The target is a BppU N-terminal domain-containing protein from an Acidobacteriota bacterium.

Target sequence: MPAGIYNFTCDQGATFERVIEITNYDDSIVDLSGKTGRMQVRKDIESASALIELTTENNRMTFDSNAGSITLLISAADTAALQFSGIYDLEVVSSDGTVDRVLQGIFDLDENVTT

Starting minibinder: QLLERSNPDATVTELKDGSFKVTFDSDVDDDDLEITVTRYDDDDDVEEYVVVFSYKKNGKEVIKIWYFRKIR

Nothing here has been tested at the bench: the structures and all effects on binding are computed predictions.

The first variant, T38A/E48S/Y67V, uses the starting design as the template. Binder Thr38 grazes target Ala3 and Ile5, Glu48 has no steady partner, and Tyr67 lies against target Met1, Ile22, Asn24 and Tyr25. Predicted binding is essentially unchanged. Val67 gives up the packing on Ile22 and Tyr25 but keeps the backbone hydrogen bonds to target Thr23 and Tyr25, while Ala38 rests on Ile5 and Ser48 brushes target Pro2. The backbone pairing may matter more here than the ring.

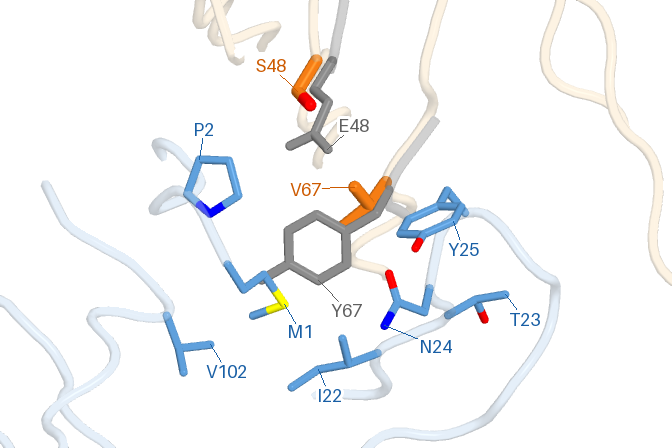
Y67V and E48S near target Met1, Pro2, Ile22 and Tyr25, with old side chains gray, new ones orange and target residues blue. Only one of the repeated predictions is pictured each time, with dashes for its possible hydrogen bonds; a bond that most other predictions lack is treated as absent in the text.

W66F/R69E alters binder Trp66, which packs on target Thr23, and Arg69, which leans on target Tyr25. The modelled interface holds level. Both replacements keep those partners, although a few hydrogen bonds come and go elsewhere. Neither the indole nor the positive charge seems essential.

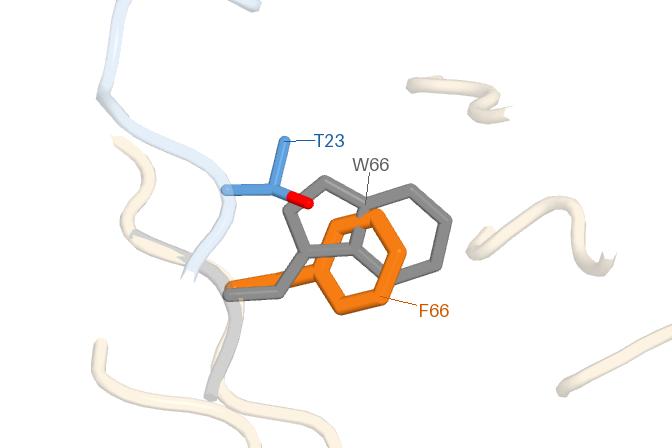
W66F beside target Thr23.

I65V/R69I changes binder Arg69 again, along with Ile65, which sits among target Ile20, Ile22 and Leu103. This is predicted neither to stabilize nor to destabilize the complex. Val65 loses Ile20 but retains the other two, plus its backbone bonds to target Glu21 and Thr23, and Ile69 still meets Tyr25. The hydrophobic patch apparently tolerates one carbon fewer.

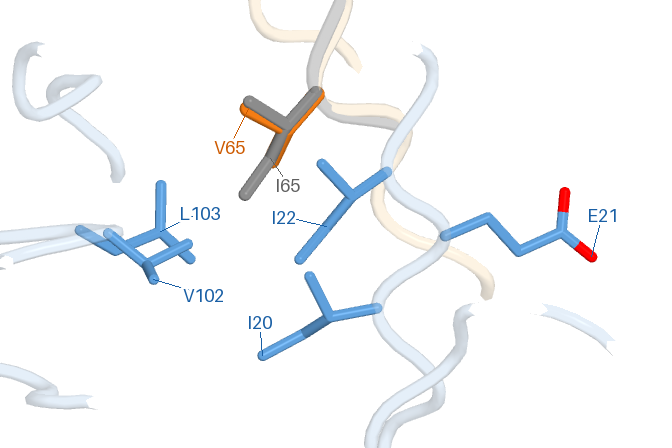
I65V with target Ile20, Ile22 and Leu103.

K64Y/I65L combines another mutation over that patch with replacement of binder Lys64, which forms a salt bridge with target Glu21. Again, predicted binding stays about where it was. Tyr64 packs on Glu21 without the charge pair, and Leu65 trades Ile20 for target Val102. The salt bridge looks dispensable in this combination.

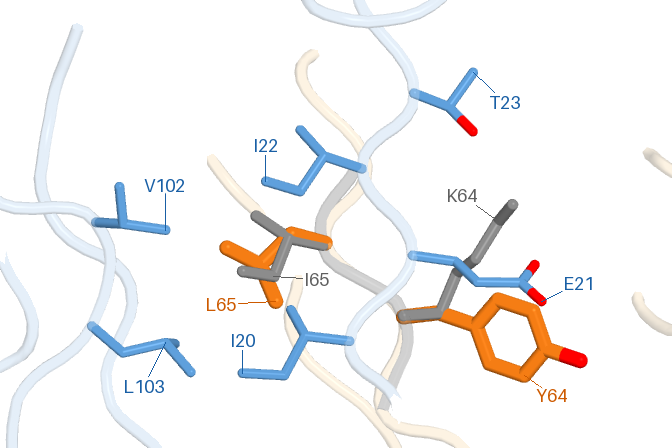
I65L and K64Y with target Ile20, Glu21, Ile22, Val102 and Leu103.

In E34Q/Y55D/W66G, binder Glu34 starts without a steady contact, Tyr55 skims target Glu21, and Trp66 covers Thr23. The modelled interface deteriorates. Gln34 picks up target Tyr6 and Asn7, but Asp55 has no lasting partner, Gly66 hardly reaches Thr23, and binder Glu61 loses its backbone bond to target Val19. Glycine and aspartate are both poor strand formers, so a loosened sheet is plausible, though neither mutation is isolated.

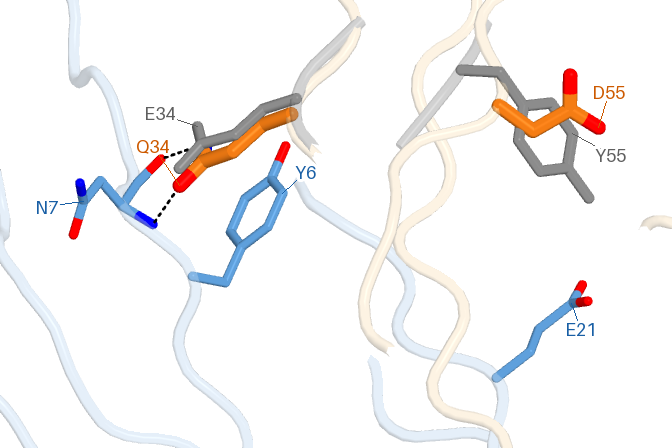
E34Q and Y55D with target Tyr6, Asn7 and Glu21.

Next is V50A/I63A/W66Y. Besides Trp66, it replaces binder Val50, which rests on target Pro2 and Gly4, and Ile63, which nestles among target Tyr6, Phe8, Arg18 and Ile20. Predicted binding is far weaker, and no reliable bound arrangement emerges. Since phenylalanine was tolerated at 66, I suspect the two alanines, which would strip nonpolar surface from the interface.

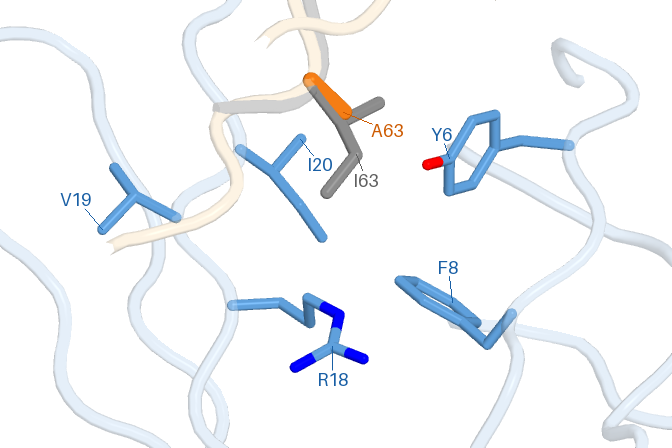
I63A with target Tyr6, Phe8, Arg18 and Ile20.

Y40T/E48P involves binder Tyr40, a loop residue against target Pro2, and Glu48, a strand residue with no steady partner. The pair is predicted to destabilize the complex. Thr40 still packs on Pro2 and Pro48 gains nothing, so the contacts offer no explanation. Proline lacks a backbone NH and may disturb the binder's own strand, where serine caused no evident trouble.

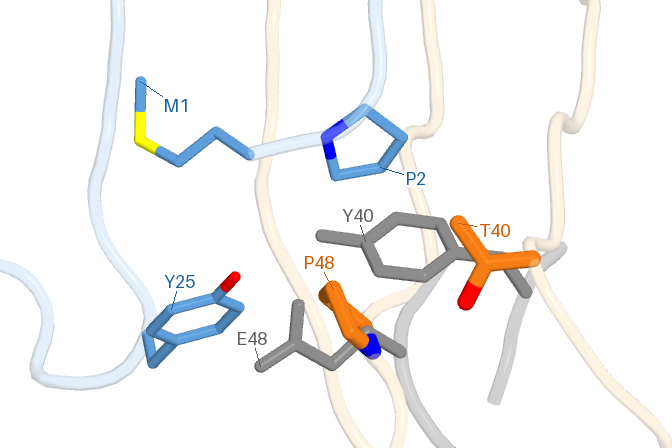
Y40T and E48P near target Met1, Pro2 and Tyr25.

V62I/K64R changes two binder residues that pack on target Glu21, the lysine also forming the salt bridge. Predicted binding is stronger, and this variant becomes the template. Ile62 and Arg64 keep those same interactions, while binder Lys60 loses a salt bridge to target Glu17 and Glu61 a hydrogen bond to target Tyr6. The larger side chains may enclose Glu21 better, but the contacts alone do not account for the gain.

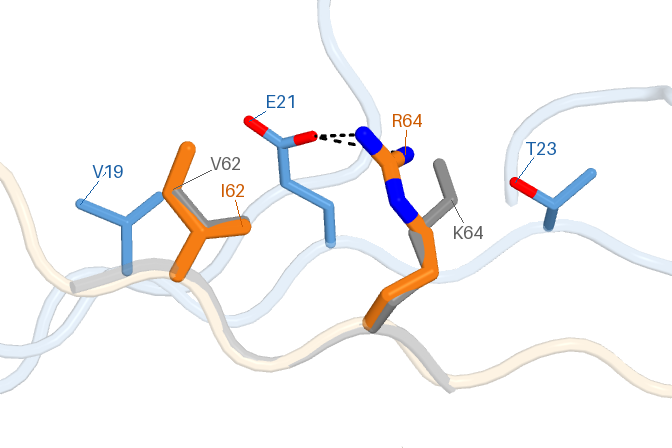
K64R and V62I with target Val19, Glu21 and Thr23.

Y40F/V52I alters binder Tyr40, now touching target Pro2 and hydrogen-bonding to the Ala3 backbone, and Val52, which packs on target Gly4, Tyr6 and Leu103. The modelled interface is no better or worse. Phe40 lacks the hydrogen bond but adds target Met1, Ile52 loses Leu103, and binder Val50 slips off Pro2 and Gly4. Extra bulk at 52 seems to buy nothing.

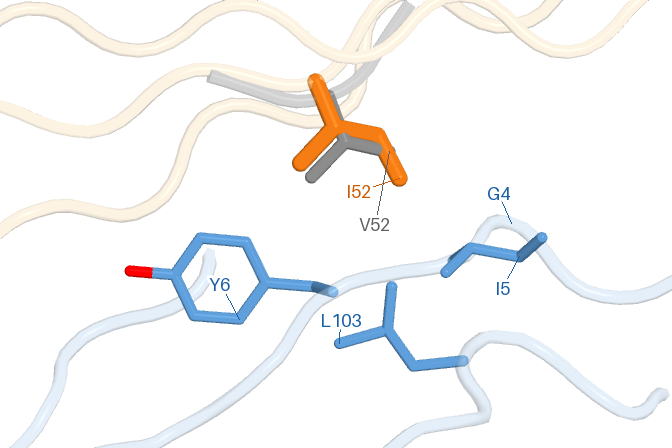
V52I with target Gly4, Tyr6 and Leu103.

For E34Q/S54N, binder Glu34 only brushes target Asn7, whereas Ser54 packs on and hydrogen-bonds to target Tyr6. The mutations are predicted to stabilize the complex and are both carried forward. Gln34 packs on Tyr6 and Asn7 and hydrogen-bonds to the Asn7 backbone, while Asn54 keeps only the packing on Tyr6. An amide can donate a hydrogen bond where a carboxylate cannot, which may help, but the two mutations share the credit.

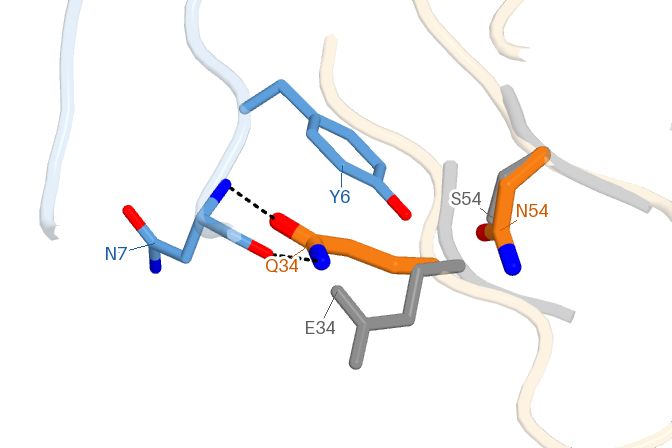
E34Q and S54N with target Tyr6 and Asn7.

Y55E/I63G takes away binder Tyr55, in light contact with target Glu21, and the Ile63 side chain from its seat among Tyr6, Phe8, Arg18 and Ile20. The modelled interface deteriorates sharply, leaving no trustworthy pose. As with alanine, the likely cause is an emptied hydrophobic site at 63, although a new negative charge near Glu21 could contribute.

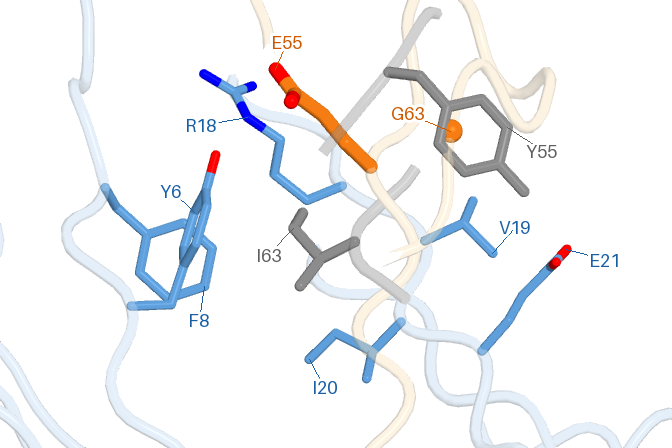
I63G and Y55E laid onto the template's pose, with target Tyr6, Phe8, Arg18, Ile20 and Glu21.

Y40T/E61D/F68L comes next. Binder Tyr40 rests on target Pro2, Glu61 forms a salt bridge with target Arg18 and backbone bonds with Val19, and Phe68 grazes target Tyr25. The modelled interface improves, making this the new template. All three replacements keep their contacts, so the source of the gain is unclear. Elsewhere, binder Tyr67 gains packing and a hydrogen bond with Pro2, and Arg5 loses its bond to target Asn24. Thr40's presence here points toward the proline as the problem in Y40T/E48P.

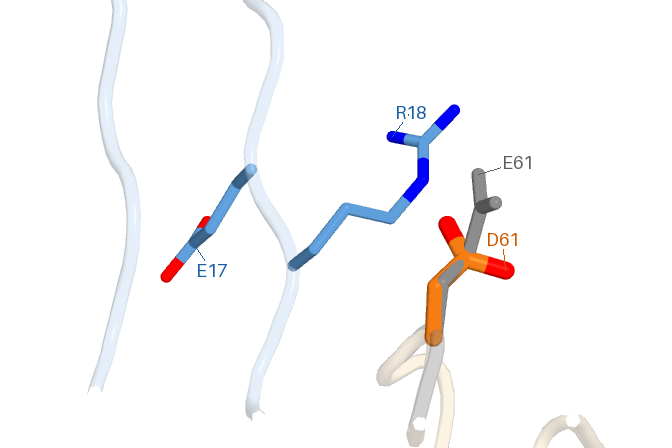
E61D with target Glu17 and Arg18.

K21T/S26D changes two binder residues, one in a strand and one in a loop, neither in steady contact with the target. Predicted binding is weaker. The new residues find no partners either, but binder Val50 loses its packing on target Pro2, and Tyr67 its hydrogen bond there. Any effect is presumably indirect, through the binder's fold or charge.

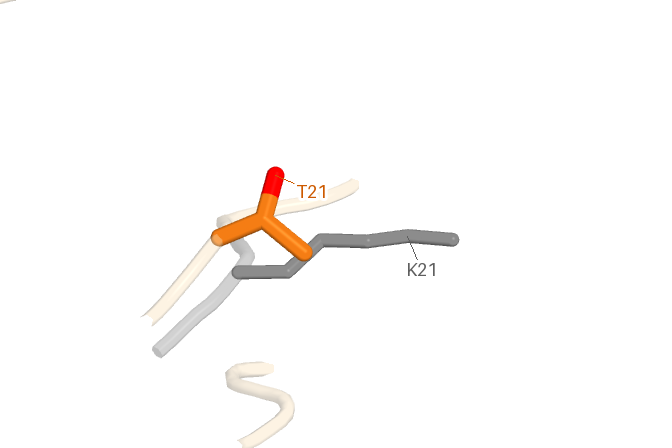
K21T, with no target residue close enough to be drawn.

In R5K/N54I/L68R, binder Arg5 is paired with target Asp27, Asn54 packs on target Tyr6, and Leu68 skims Tyr25. The variant is predicted to destabilize the complex severely, and the binder cannot be placed with confidence. A branched residue might crowd Tyr6 where serine and asparagine fit, or a charge at 68 might upset the binder's fold, but the three mutations cannot be separated.

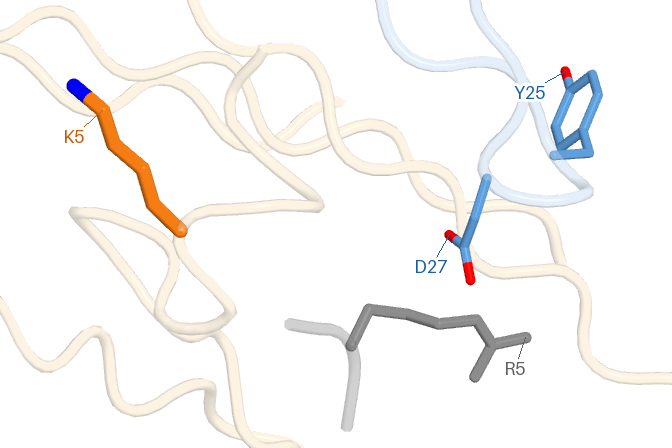
R5K laid onto the template's pose, with target Tyr25 and Asp27.

Q34S/T36V replaces binder Gln34, on target Tyr6 and Asn7, and Thr36, which packs on target Ile5 and hydrogen-bonds to its backbone. Little changes in predicted binding. Ser34 makes no steady contact, and Val36 keeps only the packing. Both hydrogen bonds thus appear expendable, which cautions against crediting Gln34 alone for the earlier gain.

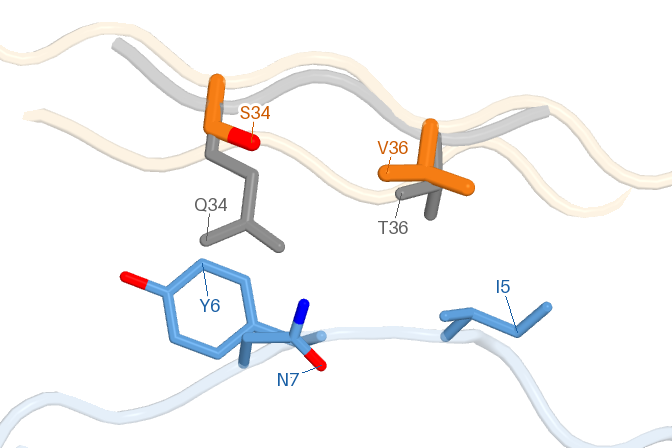
Q34S and T36V with target Ile5, Tyr6 and Asn7.

D61N/R64H/W66M alters binder Asp61 and Arg64, salt-bridged to target Arg18 and Glu21 respectively, and Trp66, which now hydrogen-bonds to target Asp27 as well as covering Thr23. The modelled interface is comparable to the template's. Both salt bridges go, yet Asn61 keeps its packing and backbone pairing, His64 hydrogen-bonds to Glu21 and Thr23, and Met66 covers Thr23. Neutral polar groups can apparently stand in for these charges.

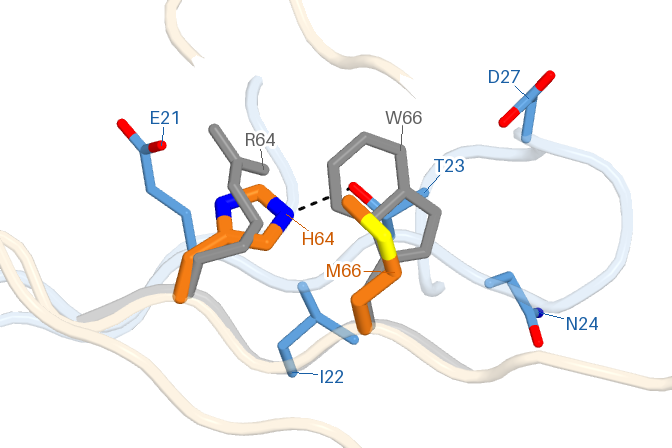
R64H and W66M with target Glu21, Thr23 and Asp27.

T36S/K60R revisits binder Thr36, on target Ile5, and changes Lys60, which no longer has a steady partner. Predicted binding is unmoved. Ser36 preserves both the hydrogen bond and the packing, and Arg60 stays unengaged, as one might expect of such conservative mutations.

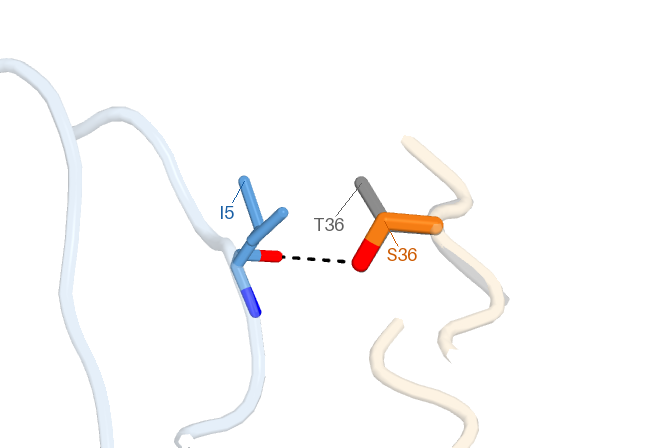
T36S beside target Ile5.

V52F/Y55R/I65Q changes binder Val52, against target Gly4, Tyr6 and Leu103, Tyr55, which brushes target Glu21, and Ile65, on target Ile20, Ile22 and Leu103. Much weaker binding is predicted, with no dependable pose. Phenylalanine may be too large at 52, and glutamine would put a polar amide on a patch that accepted three aliphatic residues. Arg55 could also contribute, since every variant replacing Tyr55 fares poorly, though always alongside other mutations.

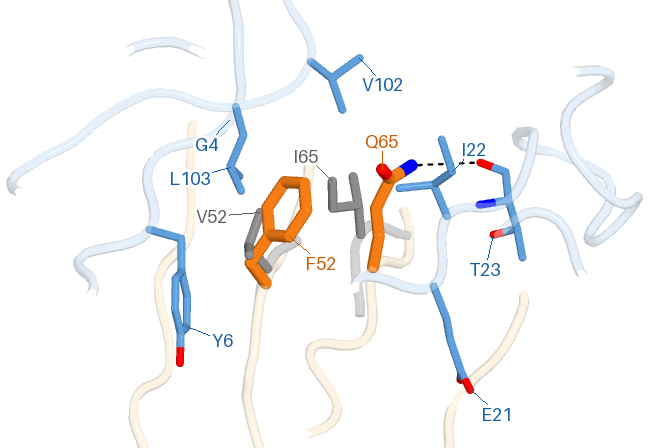
I65Q and V52F with target Gly4, Tyr6, Ile22, Val102 and Leu103.

The best design overall is the template reached with Y40T/E61D/F68L, which also carries V62I/K64R and E34Q/S54N. Its modelled interface is confident, and predicted binding is far stronger than at the start.

Final sequence: QLLERSNPDATVTELKDGSFKVTFDSDVDDDDLQITVTRTDDDDDVEEYVVVFNYKKNGKDIIRIWYLRKIR

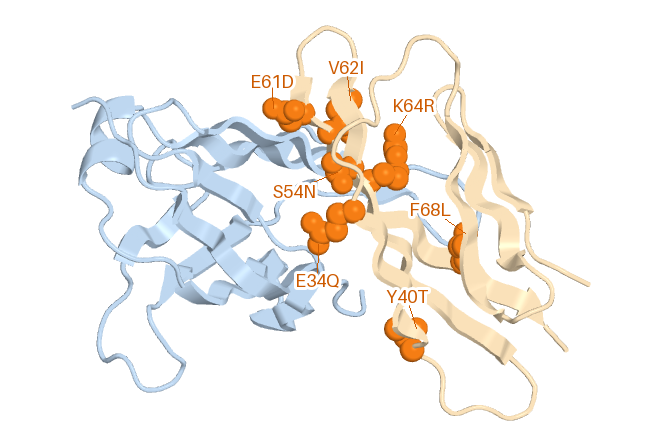
The final complex, with the target pale blue, the binder pale orange and side chains that differ from the start as orange spheres.

The predictions favor a binder strand, here residues 61 to 67, that pairs backbone to backbone with target Val19, Glu21 and Thr23. It should present isoleucine at 63 toward target Tyr6, Phe8 and Ile20, and an aliphatic residue at 65 toward Ile22 and Leu103. On the neighboring strand, modest hydrophobic side chains at 50 and 52 cover target Pro2, Gly4 and Tyr6, with a small polar residue at 54 beside Tyr6.

The margins are more forgiving. The best model has binder Gln34 at target Asn7, Asp61 at Arg18, Ile62 and Arg64 around Glu21, and a large side chain at 66 over Thr23, but the salt bridges at 61 and 64 are replaceable. What to avoid is inferred from combined mutations: truncating 63, a polar residue at 65, a bulky ring at 52, charge in place of Tyr55, and glycine or proline within the binder's strands.